Nanobody variants against the sporulation protein YabP

The starting design is a 119-residue nanobody (VHH) that sits against a mostly β-strand surface of YabP, a sporulation protein from Clostridia.

Target sequence: MEDKRFVQKGTKPHNVSIENREKMSITGVVNVISFDEESVIVETEMGILTVRGQGLHINKLNLDEGQVSLDGEIINLNYSEKGGLVSKSGGFISRMFR

Starting nanobody: DVQLVESGGGLVQAGGSLRLSCAASGFTVGSYLMYWGRQAPGKGREWVSGILYGNGWTAYASSVKGRFTISRDNAKNTLYLQMNNLKPEDTALYYCAKVPESLESDNYWGQGTQVTVSS

Co-folded model of the target and the binder:
């Protein structure tokens, strides 16, 4: 199935809320791809979201509702297309395709 | 009914090894993000290691990376933590946790198993 299931019906909006760069809530999450204390990579209705930081960990996860919450120091967020390489070559997604 | 039971703790000399077990019931460990955490006396809870549902991606706190290994056995519905090269700083009550799914009660933790590392 084409990934149009992401948001074409508007049934699963994607939102990100960041509190004090220490807590982050994400909706419209399809799957968690990977995590460690320095990065959390999730597939969302709007593409692959890579969250980089320090001391990151997921403290709530409900894929039926498409919700992820994480704690830690948040440094940056980057979106990329599912199946495509991260635009800044050599990113984590590029390693996944090897 | 979700239940987590930790075992395998004990007293061990510095440099030694222990293997902790977390027997789960009421859910399948391989379907959830599972953690090991620990709490030393007078300190807050510290995240130690996690293992992702499905593909089994693992992650570790920097303080234990290279020394601890998380694993699971889906057939036995059991989570493990292999702890090598133990240090006195690793002394704590160790517990396993299922990452909660909702804003409901987050009481999916076991009672823990004590690990005491003597110098």
């Amino acid at each position: 199935m084409e990934d149009k299931r992401f948001v074409q019906k508007g049934t699963k909006p994607h939102n990100v809320s960041i509190e004090n760069r220490e807590k982050m809530s994400i909706t419209g999450v399809v799957n968690v791809i990977s995590f460690d204390e320095e990065s959390v990579i999730v597939e969302t209705e709007m593409g692959i979201l890579t969250v980089r930081g320090q001391g990151l960990h997921i403290n709530k996860l409900n894929l039926d509702e498409g919700q992820v919450s994480l704690d830690g120091e948040i440094i940056n967020l980057n979106y990329s297309e599912k199946g495509g390489l991260v635009s800044k070559s050599g990113g984590f997604i590029s390693r996944m395709f090897r | 009914d979700v239940q987590l039971v930790e075992s395998g703790g004990g007293l061990v000399q510095a440099g030694g090894s222990l293997r902790l077990s977390c027997a789960a019931s009421g859910f399948t460990v391989g379907s959830y993000l599972m953690y090991w955490g620990r709490q030393a006396p007078g300190k807050g809870r510290e995240w130690v290691s996690g293992i992702l549902y499905g593909n089994g991606w693992t992650a570790y706190a920097s303080s234990v990376k290279g020394r601890f290994t998380i694993s699971r056995d889906n057939a036995k519905n059991t989570l493990y933590l292999q702890m090598n090269n133990l240090k006195p700083e690793d002394t704590a009550l160790y517990y396993c946790a299922k990452v909660p799914e909702s804003l409901e009660s987050d009481n999916y933790w076991g009672q823990g198993t004590q690990v005491t590392v003597s110098s």

All structures and outcomes here come from computation, and none has been measured. Residues are numbered sequentially along each chain, without an antibody numbering scheme.

The site has two stretches, target N31 to E37 and target H57 to N62. In the binder's CDR1, L33 spans them by touching target F35, I58 and L61, while Y35 lies against target I58 and hydrogen bonds to its backbone. CDR2 covers the first stretch: L52 meets target V32 and F35, A59 meets target F35 and D36, and W57 rests on target S34 and F35, with a hydrogen bond to the latter's backbone. Binder Y53 hydrogen bonds to target N31 and the V32 backbone and reaches across to target L61 and L63. Framework W47 touches the target's loop residue E37. CDR3 follows the second stretch, with V99 on target N59 and K60, P100 bonded backbone to backbone with target L61, and E101 beside target N62.

Every replacement is in the binder. Each variant is made from and compared with the best design so far, called the parent.

1. Y35P sends computed binding far down. The CDR1 tyrosine hydrogen bonds to the backbone of target I58, and with proline there the nanobody has no reliable placement. Proline cannot make that bond and also lacks a backbone NH, so it plausibly disturbs the binder's own strand as well. The starting design remains the parent.

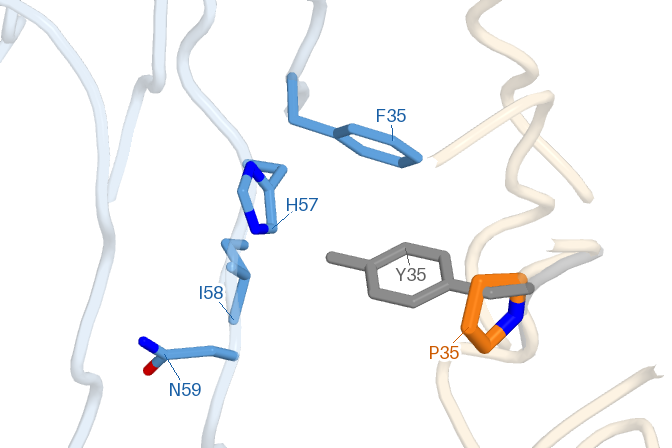
Y35P laid onto the parent's pose, with the old side chain gray, the new one orange, and target F35, H57, I58 and N59 blue. Only one of the repeated predictions is pictured each time, with dashes for its possible hydrogen bonds; the description keeps to bonds found in a majority of the models.

2. W57L is predicted to boost binding greatly, and this variant becomes the parent. The CDR2 tryptophan covers target S34 and F35, whereas leucine contacts I33 and F35 and gives up the hydrogen bond to the F35 backbone. Its neighbours adjust: binder Y53 trades its bonds to target N31 and V32 for one to the L63 backbone, and binder L52 leaves target F35. Since the gain comes despite lost hydrogen bonds, a smaller aliphatic side chain probably fits this hydrophobic patch better.

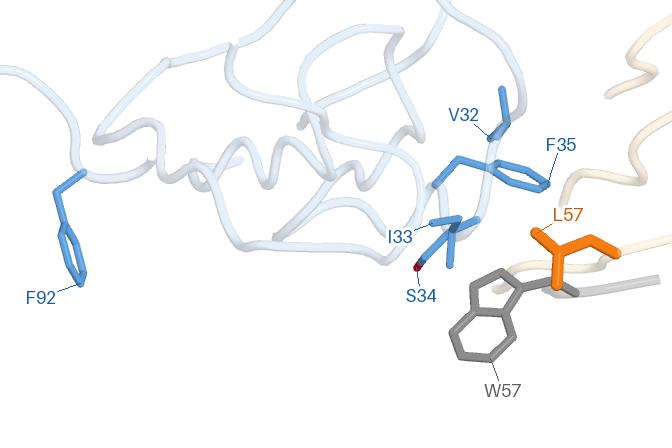
W57L with target V32, I33, S34, F35 and F92.

3. With Y53A and P100L together, the variant scores far below the parent. Binder Y53 had been contacting target L61 and L63, and P100 pairing with the target L61 backbone, but the new complex is too uncertain to read. Alanine removes most of a side chain, and leucine may loosen a CDR3 conformation that proline holds in place. Either could be responsible.

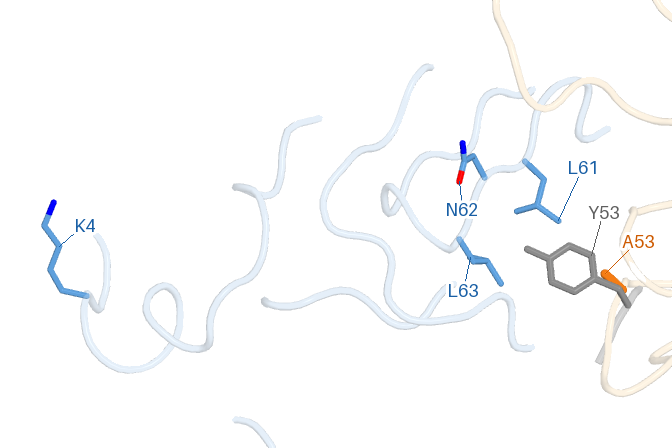
Y53A near target K4, L61, N62 and L63.

4. Y53P plus L103P is predicted to stabilize the complex, and both are carried forward. Binder P53 keeps the contact with target L61 but loses the packing and hydrogen bond at L63, while P103 lies against target K60 as leucine did. Binder L52 regains target F35, and V99 loses a contact with target I58. The prolines may stiffen their loops in useful shapes, though neither can be credited alone. The tyrosine at 53 is evidently dispensable here, which casts some suspicion on P100L in variant 3.

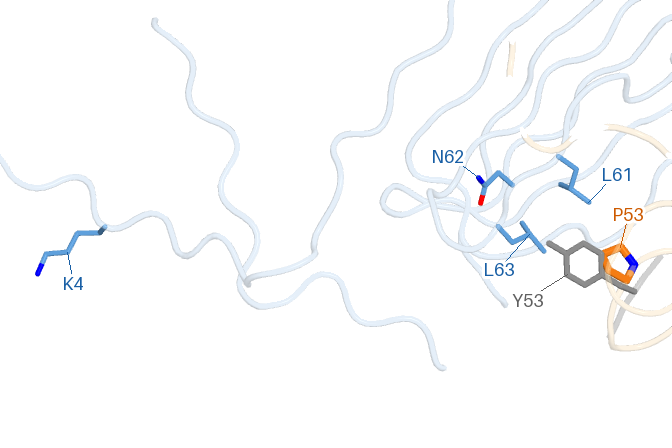
Y53P near target K4, L61, N62 and L63.

5. S105G is predicted to diminish binding sharply. This CDR3 serine only grazes target K60, yet the glycine variant cannot be placed with any certainty. So slight a contact does not explain the loss. One possibility is that glycine gives the loop too much freedom.

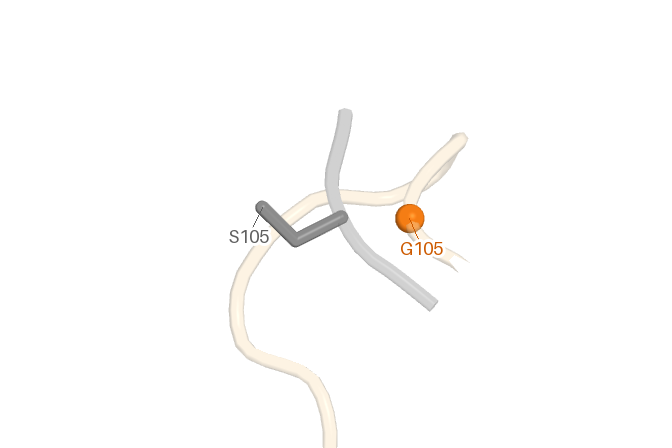
S105G laid onto the parent's pose, with no target residue close enough to draw.

6. The pair L57F and N107H is far inferior by the score. Phenylalanine contacts target S34 and F35, as tryptophan once did, and loses leucine's contact with target I33. Histidine settles against target N59, which asparagine hardly reached. Elsewhere, binder A59 gains target D36, while binder Y35 loses its hydrogen bond to target I58. That lost bond and the return of an aromatic ring at 57 are both plausible costs, but the replacements are not separated.

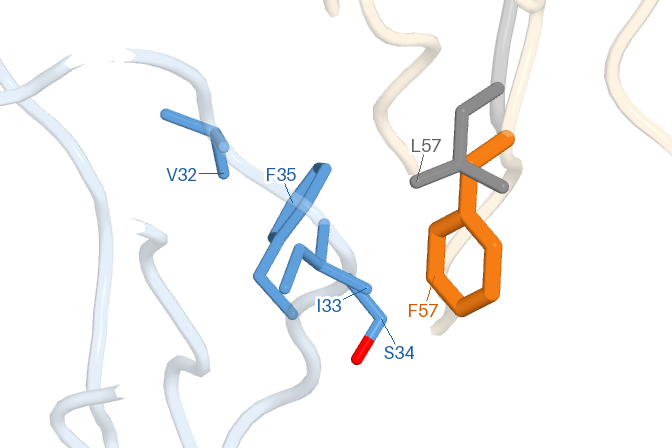
L57F beside target V32, I33, S34 and F35.

7. I51Q with S102Y leaves computed binding about level, and the parent is kept. Binder residue 51 only brushes target F35, whether it is isoleucine or glutamine. Tyrosine at 102 keeps serine's faint contact with target K60 and adds an equally faint one with N62. Both positions seem peripheral enough to accept these quite different side chains.

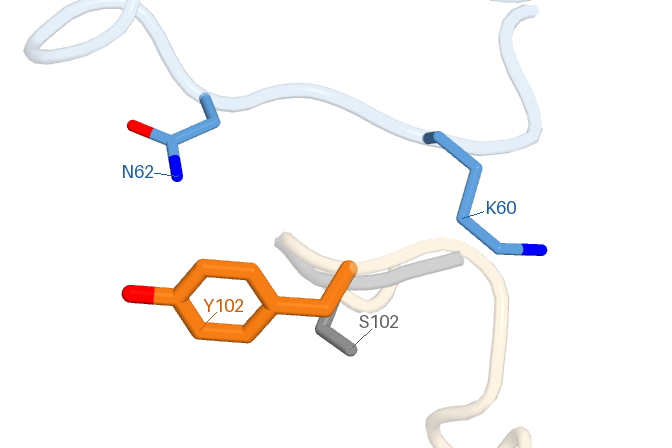
S102Y with target K60 and N62.

8. Combining L33F and E101D is predicted to destabilize the complex severely. In the parent, binder L33 nestles among target F35, I58 and L61, and E101 touches target N62. The variant yields no dependable arrangement. A rigid phenyl ring may crowd the space that leucine fills, although this pair alone cannot exclude an effect of the shorter acid.

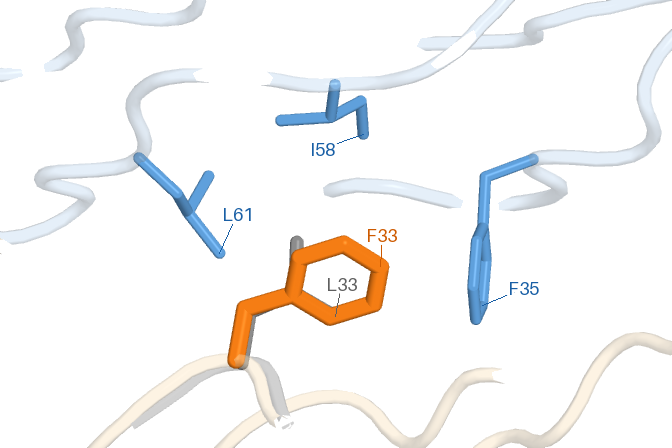
L33F laid onto the parent's pose, among target F35, I58 and L61.

9. With I51A and V99D, computed binding goes down steeply. Binder I51 has little contact with target F35, whereas V99 sits directly against target N59 and K60, and the variant's own contacts cannot be assigned. Aspartate might look attractive near a lysine, but a charge in a closely packed spot must shed water, which may cost more than it returns. Alanine at 51 could also weaken the nanobody's internal packing.

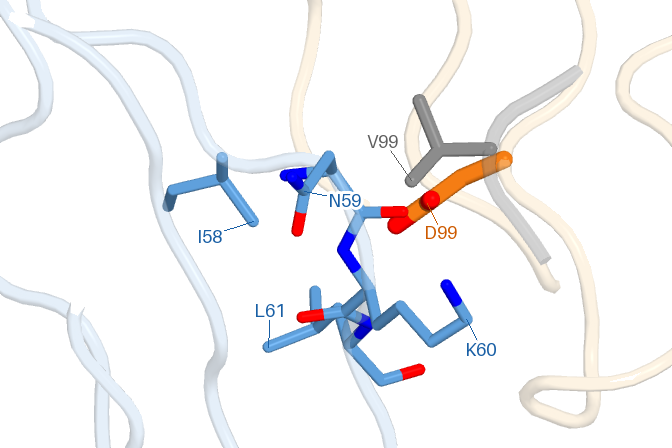
V99D laid onto the parent's pose, alongside target I58, N59, K60 and L61.

10. The variant carrying L57W and V99I scores far below the parent. No trustworthy structure shows what becomes of leucine's contacts with target I33 and F35, or valine's with target N59 and K60. Tryptophan reverses the favorable replacement of variant 2, making it a likely contributor. Whether isoleucine alone would fit at 99 stays open.

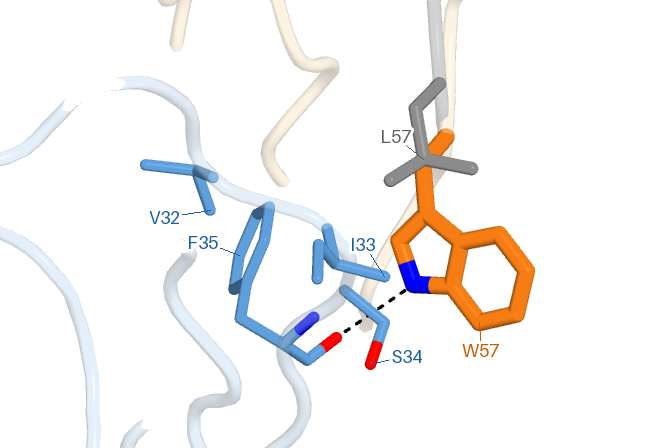
L57W beside target V32, I33, S34 and F35.

11. A59I, on its own, is predicted to diminish binding greatly. The alanine's methyl group rests against target F35, and with isoleucine the nanobody finds no well-defined position. The simplest inference is that this part of CDR2 lies too close to the target for a larger, branched side chain, even a hydrophobic one.

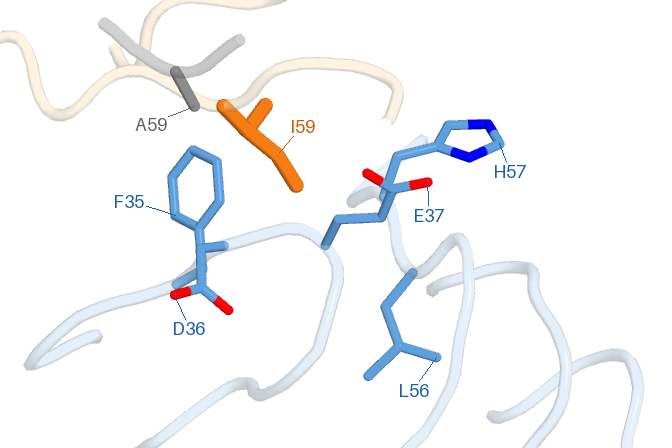
A59I with target F35, D36, E37, L56 and H57.

12. E101D and P103D together make computed binding go up, giving a new parent. Binder D101 keeps glutamate's contact with target N62 and adds a hydrogen bond to it through the binder backbone. D103 forms a salt bridge with target K60, where proline offered only packing. Pairing an acid with that lysine makes chemical sense, though the gain belongs to both replacements jointly. Because E101D is acceptable here, L33F becomes the likelier cause of the loss in variant 8.

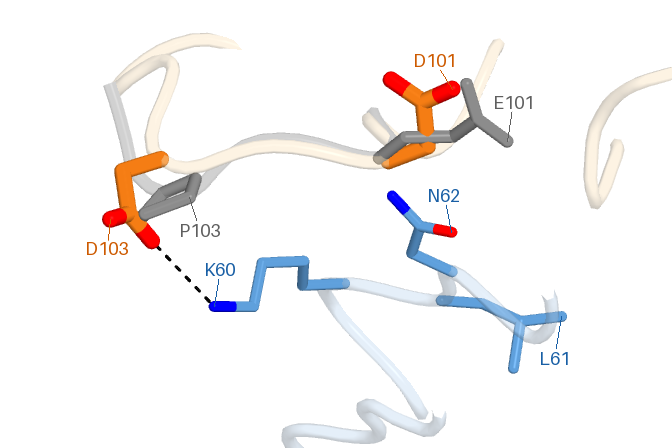
E101D and P103D with target K60, L61 and N62.

13. Y35R with D101V is inferior to the parent by the score. Arginine makes only glancing contact with target I58 and does not reproduce tyrosine's hydrogen bond to its backbone. Valine still touches target N62, but the backbone hydrogen bond at that spot is gone too. Each replacement removes a polar link, and either loss could account for the decline.

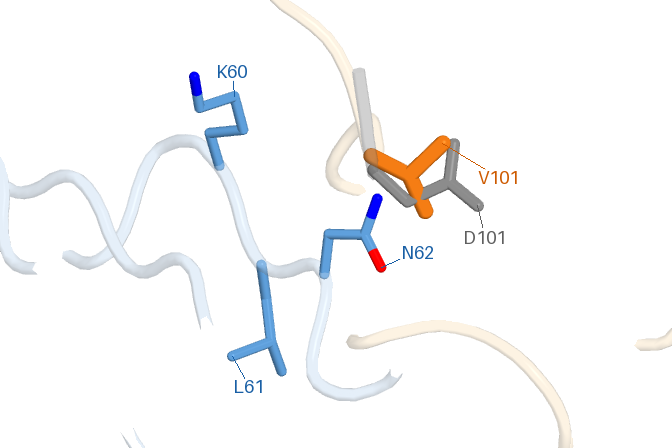
D101V next to target K60, L61 and N62.

14. A59Y and D101Q are predicted to destabilize the complex strongly. Glutamine preserves both of aspartate's interactions with target N62, while tyrosine extends beyond target F35 to D36 and E37. The surroundings rearrange: binder L33 loses target F35, binder Y35 picks it up, and W47 leaves target F35 and E37 while gaining a hydrogen bond to target H57. As in variant 11, bulk at binder position 59 seems to disrupt the fit, although the lost charge at 101 may also matter.

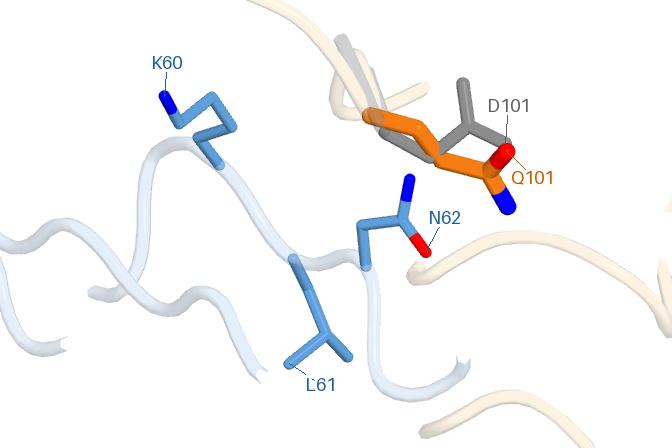
D101Q next to target K60, L61 and N62.

15. Pairing L33F with A59T drives computed binding far down. Both original residues touch target F35, with leucine also reaching target I58 and L61, and the variant has no convincing docked arrangement. Both replacements add volume around the same target ring, so crowding is a reasonable guess.

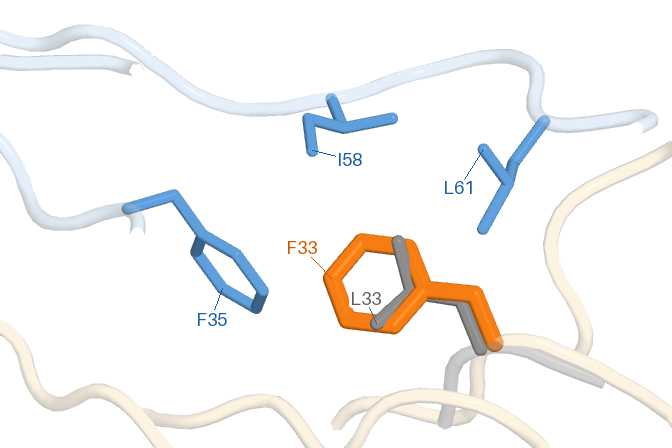
L33F among target F35, I58 and L61.

16. D103Y plus N107D scores far below the parent. Tyrosine cannot keep aspartate's salt bridge to target K60, and the new acid at 107 replaces a residue that only skims target N59. The modelled complex is too uncertain to give new contacts. Losing the bridge is a plausible cause, and an acid elsewhere in CDR3 does not rescue this variant.

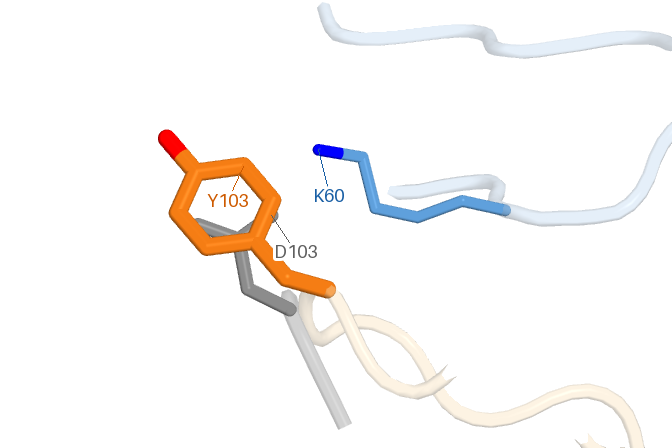
D103Y laid onto the parent's pose, with target K60.

17. Together, L33F and D103F are predicted to diminish binding heavily. They alter both the leucine seated among target F35, I58 and L61 and the acid paired with target K60, and no clear binding mode emerges. Every variant with phenylalanine at binder position 33 has fared badly, but always alongside a second replacement, so the case against it is circumstantial.

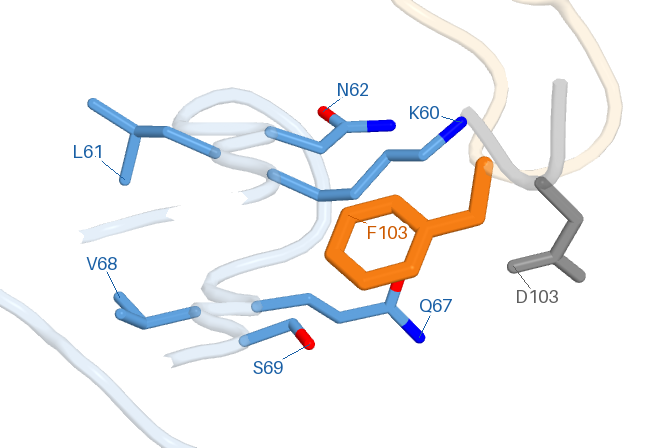
D103F with target K60, L61, N62, Q67, V68 and S69.

18. T58Y alone is far inferior by the score. Threonine and tyrosine alike have only marginal contact with target F35, so the local contacts explain little. Farther away, binder A59 gains target D36 and binder Y35 loses its hydrogen bond to target I58, the same pattern as in variant 6. The larger residue may shift how the nanobody sits.

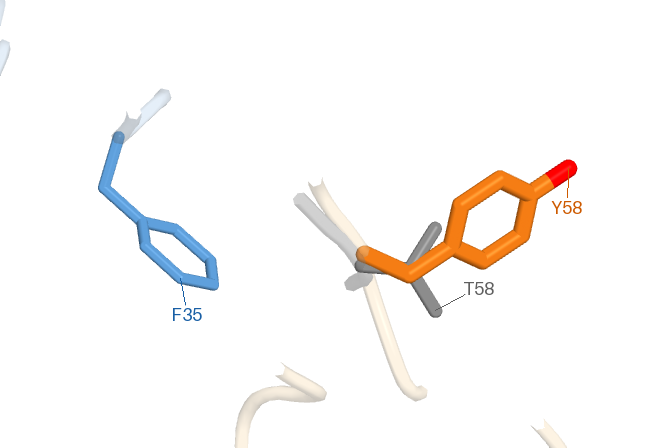
T58Y near target F35.

19. With L33Y and L57I, computed binding goes down by a wide margin. The new tyrosine hydrogen bonds to the backbone of target I58 and contacts I58, N59 and L61, but gives up target F35. Isoleucine keeps target F35 and loses I33. Binder S62 gains hydrogen bonds to target E37, while binder Y35 loses its bond to target I58, W47 leaves target E37, and V99 leaves target N59. The new hydrogen bonds apparently do not make up for the disturbed contacts.

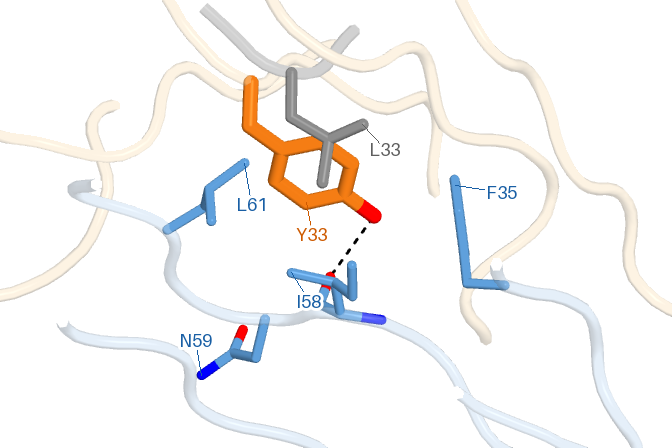
L33Y among target F35, I58, N59 and L61.

The best design overall is variant 12, which scores far above the start and has a confidently predicted interface. Relative to the starting nanobody, it carries Y53P, W57L, E101D and L103D.

Final sequence: DVQLVESGGGLVQAGGSLRLSCAASGFTVGSYLMYWGRQAPGKGREWVSGILPGNGLTAYASSVKGRFTISRDNAKNTLYLQMNNLKPEDTALYYCAKVPDSDESDNYWGQGTQVTVSS

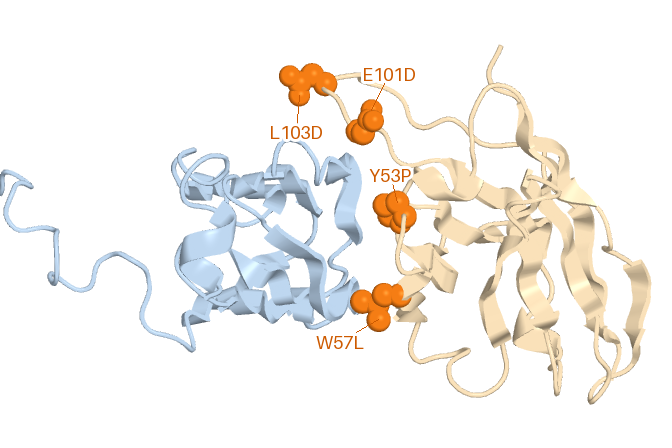
The whole final complex, with the target pale blue, the binder pale orange, and the side chains that differ from the start as orange spheres.

Against this face of YabP, the predictions favor modestly sized hydrophobic side chains around target F35. Binder L33 bridges target F35, I58 and L61, L52 covers target V32 and F35, and A59 appears to need to stay small, with framework W47 supporting the edge of the patch. Leucine at binder position 57, reaching target I33 and F35, is the clearest preference, since its advantage over tryptophan is seen in isolation. Proline at 53 is enough to maintain a contact with target L61.

Along the other target strand, the predictions favor well-placed polar links: binder Y35 to the target I58 backbone, P100 to the target L61 backbone, and the D101 backbone to target N62. They also favor keeping binder V99 against target N59 and K60, with an acid at 103 to pair with that lysine.

They disfavor aromatic residues at binder positions 33, 57 and 103, extra bulk at 58 and 59, a charge at 99, and glycine at 105, although the evidence at 33, 99 and 103 comes only from paired replacements. Keeping the existing fit appears to matter more than adding contacts, and every variant seen to lose the hydrogen bond from binder Y35 to target I58 scores below its parent.